Ranking substitutions in a minibinder against a DNA-binding protein

The target is a DNA-binding protein, modelled with this sequence: MVKDNETVIQEFNELVNMSASELEQWLKSEDSTSSGWSKDDGSGETVGHDSGRKIIEILKKNPKKDPEGYEQDDIDHMRKVVAYCKRHLAQEEKAKKDTDSKSYKSLKNWGHDALKA

The starting minibinder has this sequence: NEGETGEERAARERRDRRKIEEVYRLLAERLREAGFSERKIRRLMRKIRRRVGEEPSAHIAFMKVDQVIMQEGDWDEIDEVYQEVHERVILQ

Predicted complex (target, then binder):
């Protein structure tokens, strides 16, 4: 069952706890690219980095987080962010807070900093 | 992990590879039950296996599976199946 837009927006804003500025700085770091992503698909950018850039755009377009202020294309991406974050936060809490782990770094690319939660 | 012996690490990695293979099997099975064509299932599972490769960590492998699924045009239908598989294999 696909969640309605209002629920997706609410969960996105709860899970994405990094500001646009914080996420921009993270994506420039070498640690944000150390997730073990393969570049054999010719994309030139990781899936996580692409997601992080879209999250930054969403945050900048609607800084007041007005529930009526999101475009449908942005809500579609927010749905992916919610699914990704919820699935991987349900696994193992200790690994999530190890800042050297691939799982911690991957979640930050998707806007979630486990140390702020 | 820092206090883990080489034998303990090897055992964990063997257990994790078994979980990864179980996810591959169950995901293909449940996609078939959900009505995806055999051609679609084969193409998707090939992409998944290629992206995961010899990854020794189940947790990281399952993040990689997610990344493949989310690039698909029908990602949300596939995601519903994957969530069920993940809950059954990983969270159980």
């Amino acid at each position: 069952m696909v969640k309605d837009n209002e629920t997706v927006i609410q969960e996105f804003n709860e899970l994405v706890n990094m500001s646009a500025s914080e996420l921009e700085q993270w994506l420039k770091s070498e640690d944000s690219t150390s997730s073990g992503w393969s570049k054999d698909d010719g994309s030139g950018e990781t899936v996580g980095h692409d997601s992080g850039r879209k999250i930054i755009e969403i945050l900048k377009k609607n800084p007041k987080k007005d529930p009526e202020g999101y475009e449908q294309d942005d809500i579609d991406h927010m749905r992916k962010v919610v699914a990704y974050c919820k699935r991987h936060l349900a696994q193992e809490e200790k690994a999530k807070k190890d800042t050297d782990s691939k799982s911690y770094k991957s979640l930050k690319n998707w806007g979630h900093d486990a140390l702020k939660a | 992990n820092e206090g883990e012996t080489g034998e303990e690490r090897a055992a964990r990695e063997r257990r994790d590879r078994r979980k990864i293979e179980e996810v591959y099997r169950l995901l293909a099975e449940r996609l078939r039950e959900a009505g995806f064509s055999e051609r679609k299932i084969r193409r998707l599972m090939r992409k998944i296996r290629r992206r995961v490769g010899e990854e020794p960590s189940a947790h990281i492998a399952f993040m990689k599976v997610d990344q493949v699924i989310m690039q698909e045009g029908d990602w949300d239908e596939i995601d519903e199946v994957y969530q069920e598989v993940h809950e059954r294999v990983i969270l159980q």

All structures and effects here are computed rather than measured, with each effect coming from a comparison of predicted interfaces.

Step 1 makes W75Q, and predicted recognition of the target is far poorer. Trp75, on binder helix 4, lies against the target's Arg79 and Lys80. With glutamine there, the binder has no reliable placement. A broad indole ring can cover the long aliphatic stems of arginine and lysine, which a small amide probably cannot. The starting design remains the baseline.

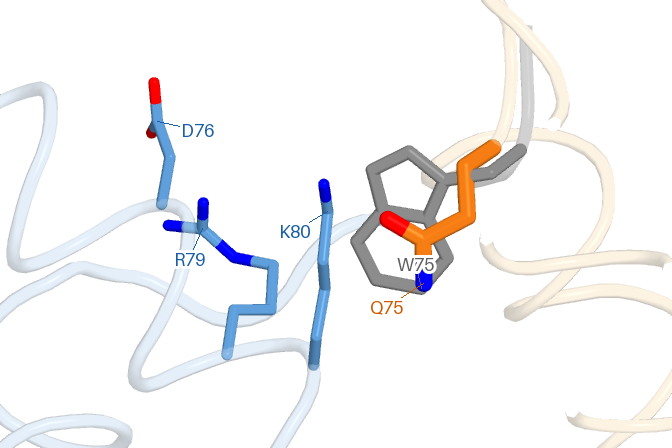
W75Q is shown with the old side chain in gray, the new one in orange, and target Asp76, Arg79 and Lys80 in blue. These views use one predicted model apiece and draw its polar contacts as dashes; some don't hold up in repeat predictions, and the text doesn't count them.

Step 2 is F62M, which on this prediction would make binding stronger. Both side chains at this helix 3 position only graze the target's His88 and Gln91. The gains lie nearby: binder His59 now touches and hydrogen-bonds to target Glu92, and binder His86 bonds to target Gln91. Flexible methionine may let these neighbours settle. F62M joins the baseline.

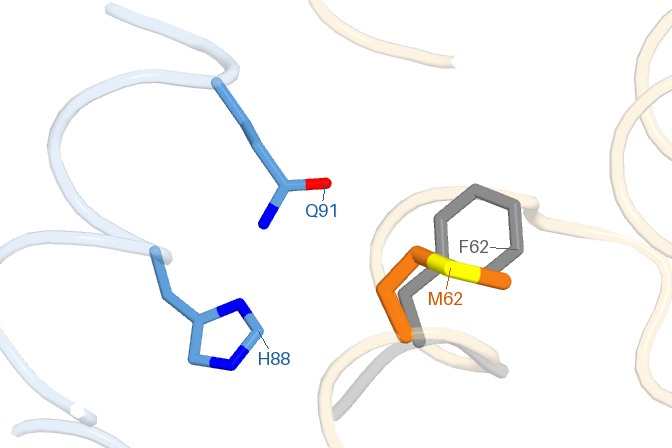
F62M is shown beside target His88 and Gln91.

Owing to H86D in step 3, the complex is predicted to weaken. His86, on binder helix 4, rests on target Arg87 and Gln91. Aspartate keeps the Arg87 contact and the hydrogen bond to Gln91 but stops packing against Gln91, and binder His59 loses its bond to target Glu92. The ring's surface seems more useful here than a negative charge, and histidine stays.

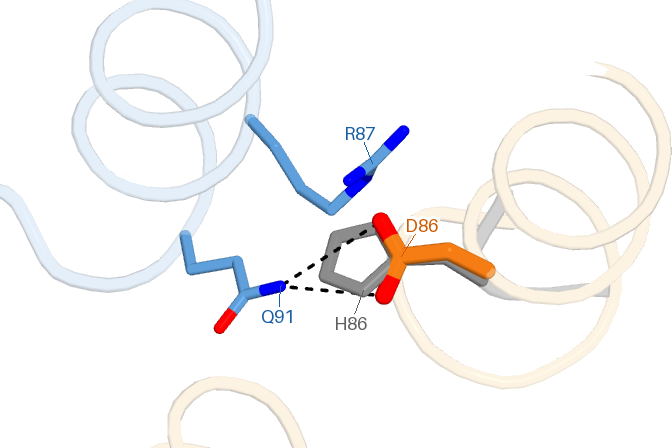
H86D is shown beside target Arg87 and Gln91.

In step 4, the computed affinity of the Q67I variant comes out about even with the baseline. Isoleucine on helix 3 keeps glutamine's contacts with target Trp37 and Val47 but cannot hydrogen-bond to Tyr84. Elsewhere, binder Gln71 reaches target Lys39 and Asp40, while binder Met63 leaves target Ser106. Gains and losses may cancel, and the substitution is not kept.

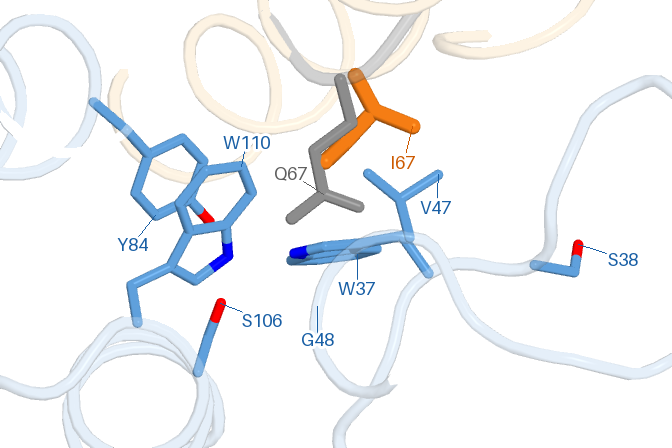
Q67I is shown among target residues including Trp37, Val47 and Tyr84.

If you make K64I and Y82D together, as step 5 does, predicted binding drops sharply. Binder Lys64, on helix 3, touches target Trp37, and binder Tyr82, on helix 4, leans on target Arg87. Each pairs a basic side chain with an aromatic ring, and both pairings are removed. The variant has no dependable docked structure, and either substitution could be responsible. Both are dropped.

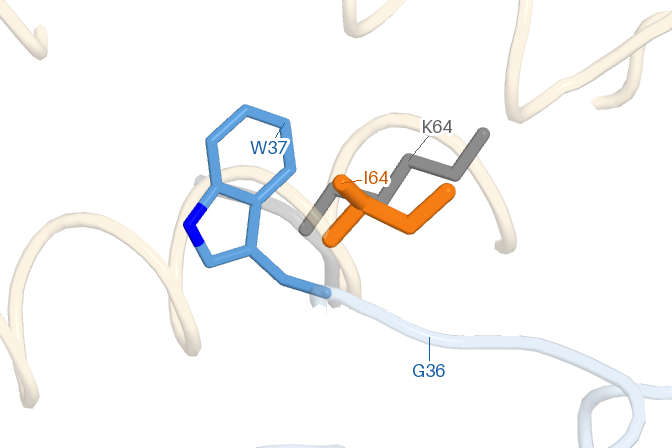
K64I is shown beside target Gly36 and Trp37.

Step 6 combines H59R and W75E, and modelled recognition is much poorer. In the baseline, His59 on binder helix 3 hydrogen-bonds to target Gln91 and Glu92, while binder Trp75 covers target Arg79 and Lys80. The variant cannot be placed with any certainty. Step 1 suggests that losing tryptophan could suffice, so the effect of H59R is unknown. Neither is kept.

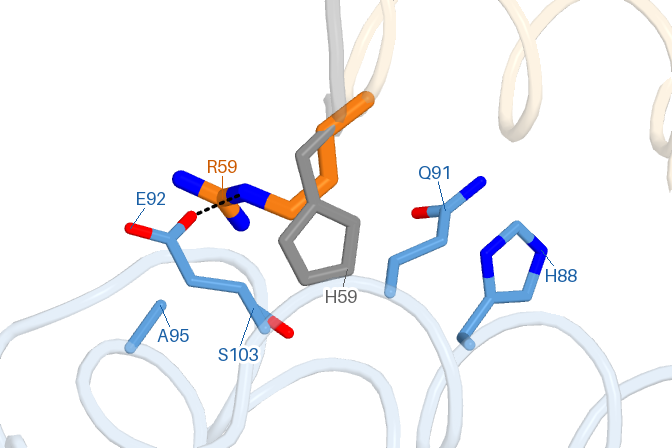
H59R is shown among target residues including His88, Gln91 and Glu92.

Step 7 is W75S, which by this prediction would make binding far weaker. Serine only brushes target Lys80 and misses Arg79, and binder Met70 loses touch with target Ala83. Serine is presumably too short to fill the space the indole leaves, and the baseline stands.

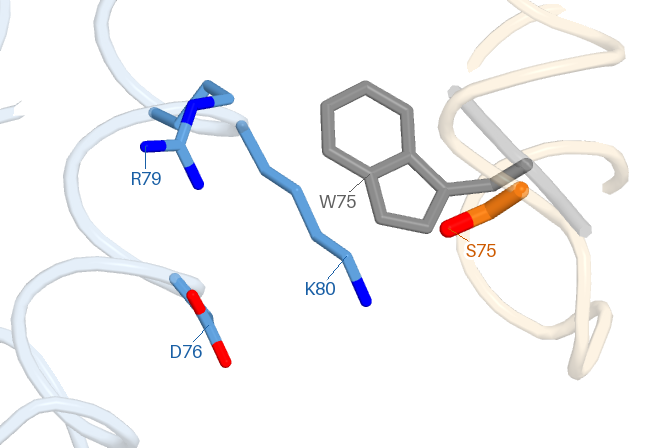
W75S is shown beside target Asp76, Arg79 and Lys80.

With R50L and M63I in step 8, the modelled complex holds about as before. Binder position 50, on helix 2, makes no consistent target contact with either side chain. Met63, on helix 3, reaches the target's Trp37, Tyr84, His88, Ser103 and Ser106, whereas the shorter, branched isoleucine meets only His88. The contacts do not explain why this loss costs so little. Neither substitution is retained.

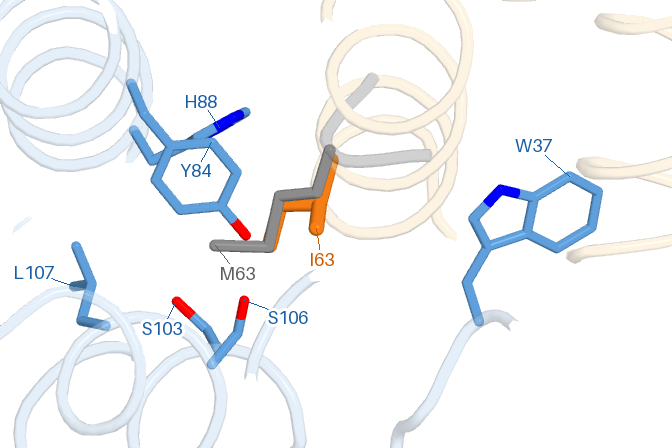
M63I is shown among target Trp37, Tyr84, His88, Ser103, Ser106 and Leu107.

In step 9, the predicted affinity of the K64H variant is roughly level with the baseline. Histidine lies against target Trp37 as lysine does and adds a hydrogen bond to it. Such a bond may merely replace one with water, which would account for the lack of gain. The binder keeps Lys64.

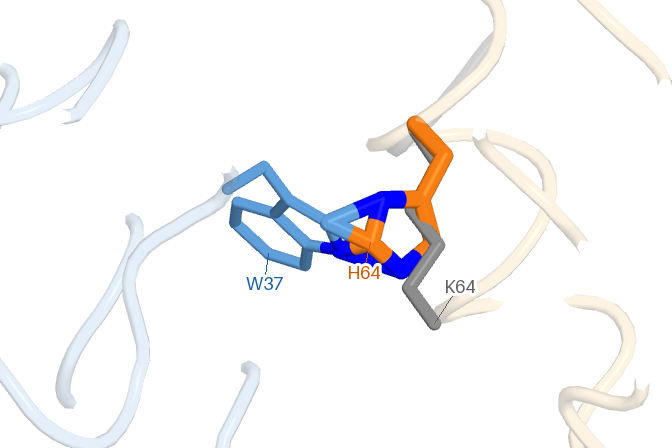
K64H is shown beside target Trp37.

If you make M62S, as in step 10, expected binding stays about where it is. Methionine only skims target His88 and Gln91, while serine hydrogen-bonds to Gln91. However, binder His59 gives up its bond to target Glu92, so one polar contact appears to be traded for another. Methionine remains in the baseline.

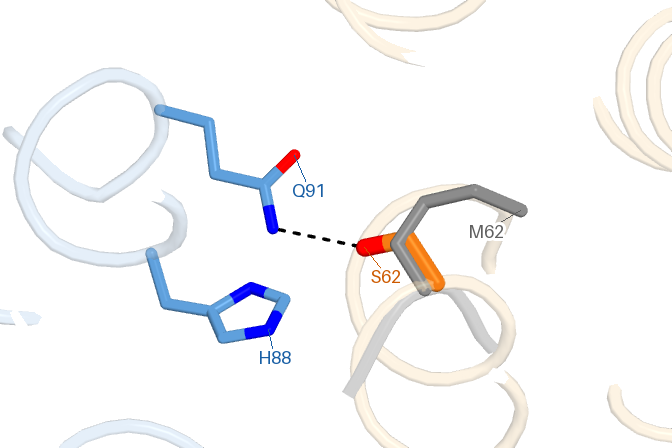
M62S is shown beside target His88 and Gln91.

Step 11 makes M70Y, and predicted recognition of the target is better. Met70, on binder helix 3, sits against target Lys80, Ala83, Tyr84 and Trp110, with a backbone hydrogen bond to Lys80. Tyrosine keeps that bond and the packing against Lys80 and Trp110. It exchanges the other contacts for target Val47, Asp50, Ser51 and His77, and hydrogen-bonds to Asp50. Binder Trp75 takes over the contact with target Ala83. This partly polar site seems to suit a large ring tipped with a hydroxyl. M70Y joins F62M in the baseline.

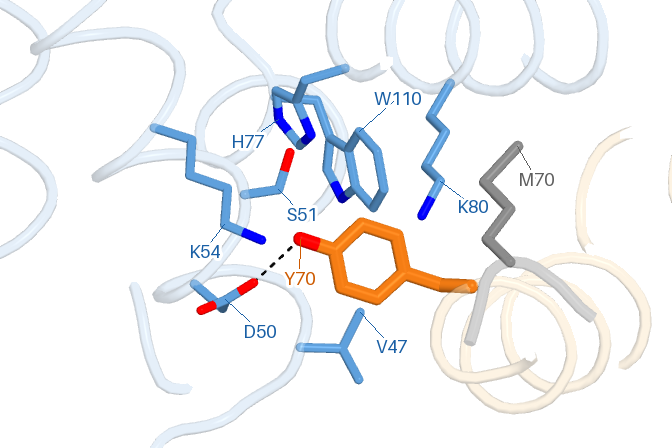
M70Y is shown among target residues including Val47, Asp50, Ser51, His77, Lys80 and Trp110.

Step 12 is D79F, which on this prediction would weaken binding greatly. Asp79, on binder helix 4, forms a salt bridge with target Arg87, whereas phenylalanine only rests against it. Binder Tyr70 also loses its backbone bond to target Lys80, and binder Trp75 leaves target Ala83. The ring probably both deprives the arginine of a polar partner and displaces its neighbours. It is not kept.

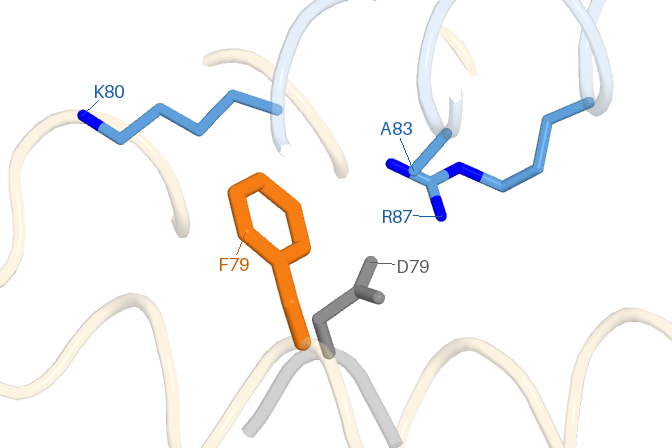
D79F is shown beside target Lys80, Ala83 and Arg87.

Owing to Y70Q and Y82F in step 13, the modelled complex weakens. Glutamine still touches target Lys80 and Trp110 and bonds to Lys80, but it gives up Val47, Asp50, Ser51 and His77. Binder Phe82 meets target Arg87 just as tyrosine does. The contacts therefore point to position 70, although neither substitution is tested alone. The baseline keeps both tyrosines.

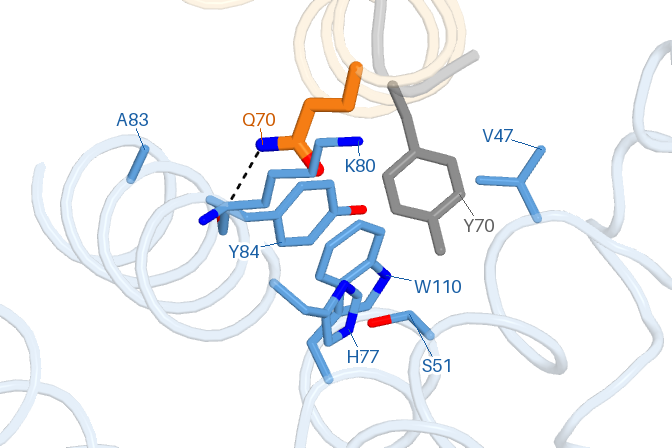
Y70Q is shown among target residues including Val47, Ser51, His77, Lys80 and Trp110.

In step 14, the computed affinity of the variant with I60L and D79S comes out close to the baseline. Leucine on helix 3 keeps isoleucine's contact with target Lys102 and adds Ser103. Serine replaces the salt bridge to target Arg87 with a hydrogen bond. Binder His59 gains contacts with target His88 and Ser103, while binder Asp66 stops packing against target Arg87. A neutral polar residue may suffice at position 79, unless leucine masks a loss. Neither is carried forward.

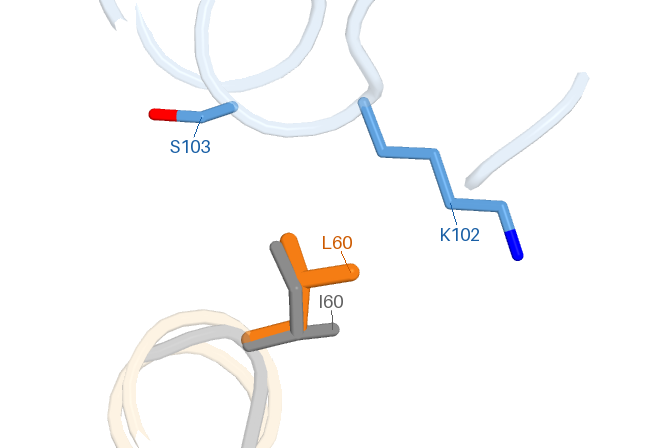
I60L is shown beside target Lys102 and Ser103.

If you make W75D, as in step 15, predicted binding falls steeply. Tryptophan spans target Arg79, Lys80 and Ala83, but aspartate holds no lasting contact, despite the positive charges nearby. Binder Asp76 forms a salt bridge with target Arg79 yet also approaches the target's own Asp76, and binder Tyr70 loses its backbone bond to target Lys80. Complementary charge seems a poor replacement for the ring's surface, and tryptophan stays.

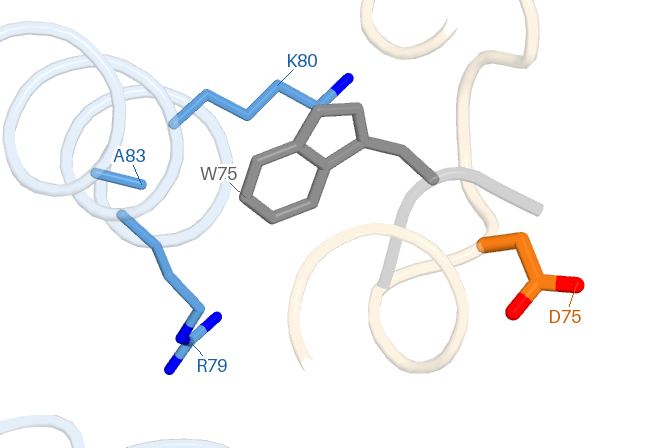
W75D is shown beside target Arg79, Lys80 and Ala83.

Step 16 pairs R51Q with Q71I, and predicted recognition is essentially intact. On binder helix 2, Arg51 forms a salt bridge with target Asp40, while glutamine there makes only glancing contact with target Trp37 and Ser38. On helix 3, binder Gln71 touches target Val47, while isoleucine lies against target Lys39 and Asp40. The new packing may offset the lost bridge. The baseline is unchanged.

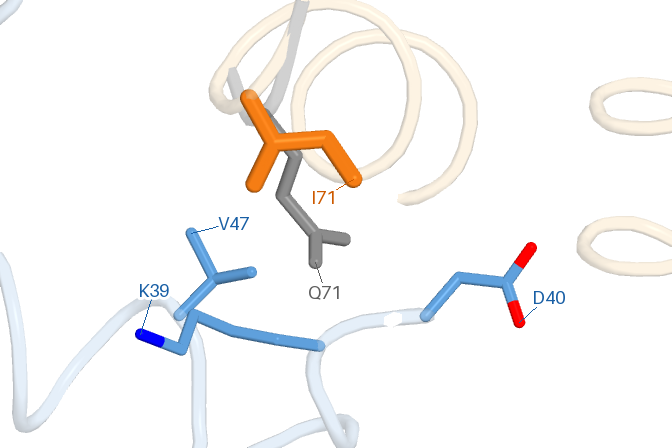
Q71I is shown beside target Lys39, Asp40 and Val47.

Step 17 combines Q67E and D79N, which on this prediction would make binding stronger. Glutamate keeps glutamine's contact with target Val47, lies against Trp37 and hydrogen-bonds to that residue's backbone. Asparagine holds target Arg87 by a hydrogen bond in place of the salt bridge. On helix 2, binder Lys47 gains a salt bridge to target Asp40, and binder Arg51 bonds to the backbone of target Ser35. A closer hold on this target loop is a plausible cause, but neither substitution can be credited alone. Both join the baseline.

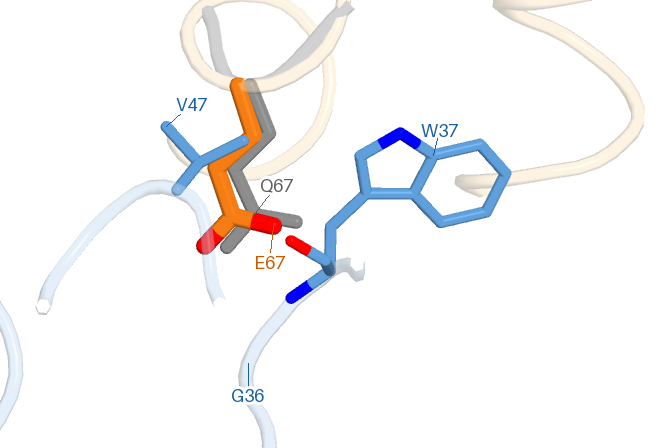
Q67E is shown beside target Gly36, Trp37 and Val47.

The best design overall carries F62M, Q67E, M70Y and D79N. Its interface is modelled with confidence, and its predicted binding ranks far above that of the start.

Its sequence is: NEGETGEERAARERRDRRKIEEVYRLLAERLREAGFSERKIRRLMRKIRRRVGEEPSAHIAMMKVDEVIYQEGDWDEINEVYQEVHERVILQ

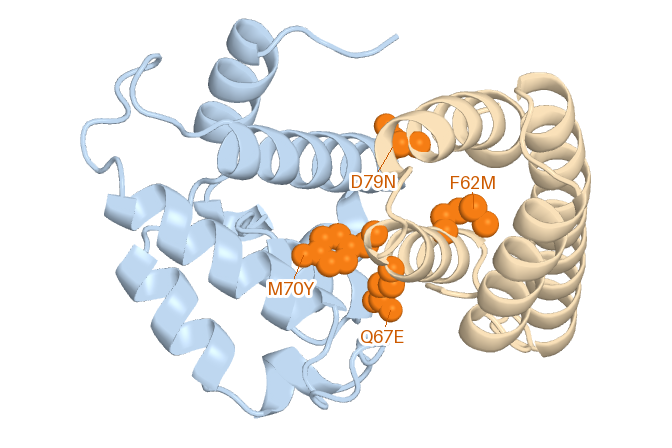
The whole final complex is shown with the target in pale blue, the binder in pale orange, and side chains that differ from the start as orange spheres.

The predictions favor a binder whose helices 3 and 4 carry the interface, with large aromatic residues at positions 70 and 75. Binder Trp75 covers target Arg79, Lys80 and Ala83, and binder Tyr70 fills the site around target Val47, His77 and Trp110 while bonding to Asp50. Target Arg87 is best met by a small hydrogen-bond acceptor at binder position 79, supported by binder Asp66, Tyr82, Gln83 and His86. Methionine is preferred to phenylalanine at position 62, with serine about as good. Binder Glu67, tested only alongside Asn79, is favored next to the target loop from Ser35 to Asp40.

Binder positions 50, 51, 60, 63 and 71 appear to tolerate the substitutions tried, though only in pairs were they examined. The predictions argue against smaller polar or acidic residues at position 75, a bulky ring at 79 and aspartate at 86. They also disfavor K64I with Y82D, and Y70Q with Y82F. Although this face of the target is rich in arginine and lysine, they favor keeping the binder's rings against those side chains over replacing the rings with negative charges.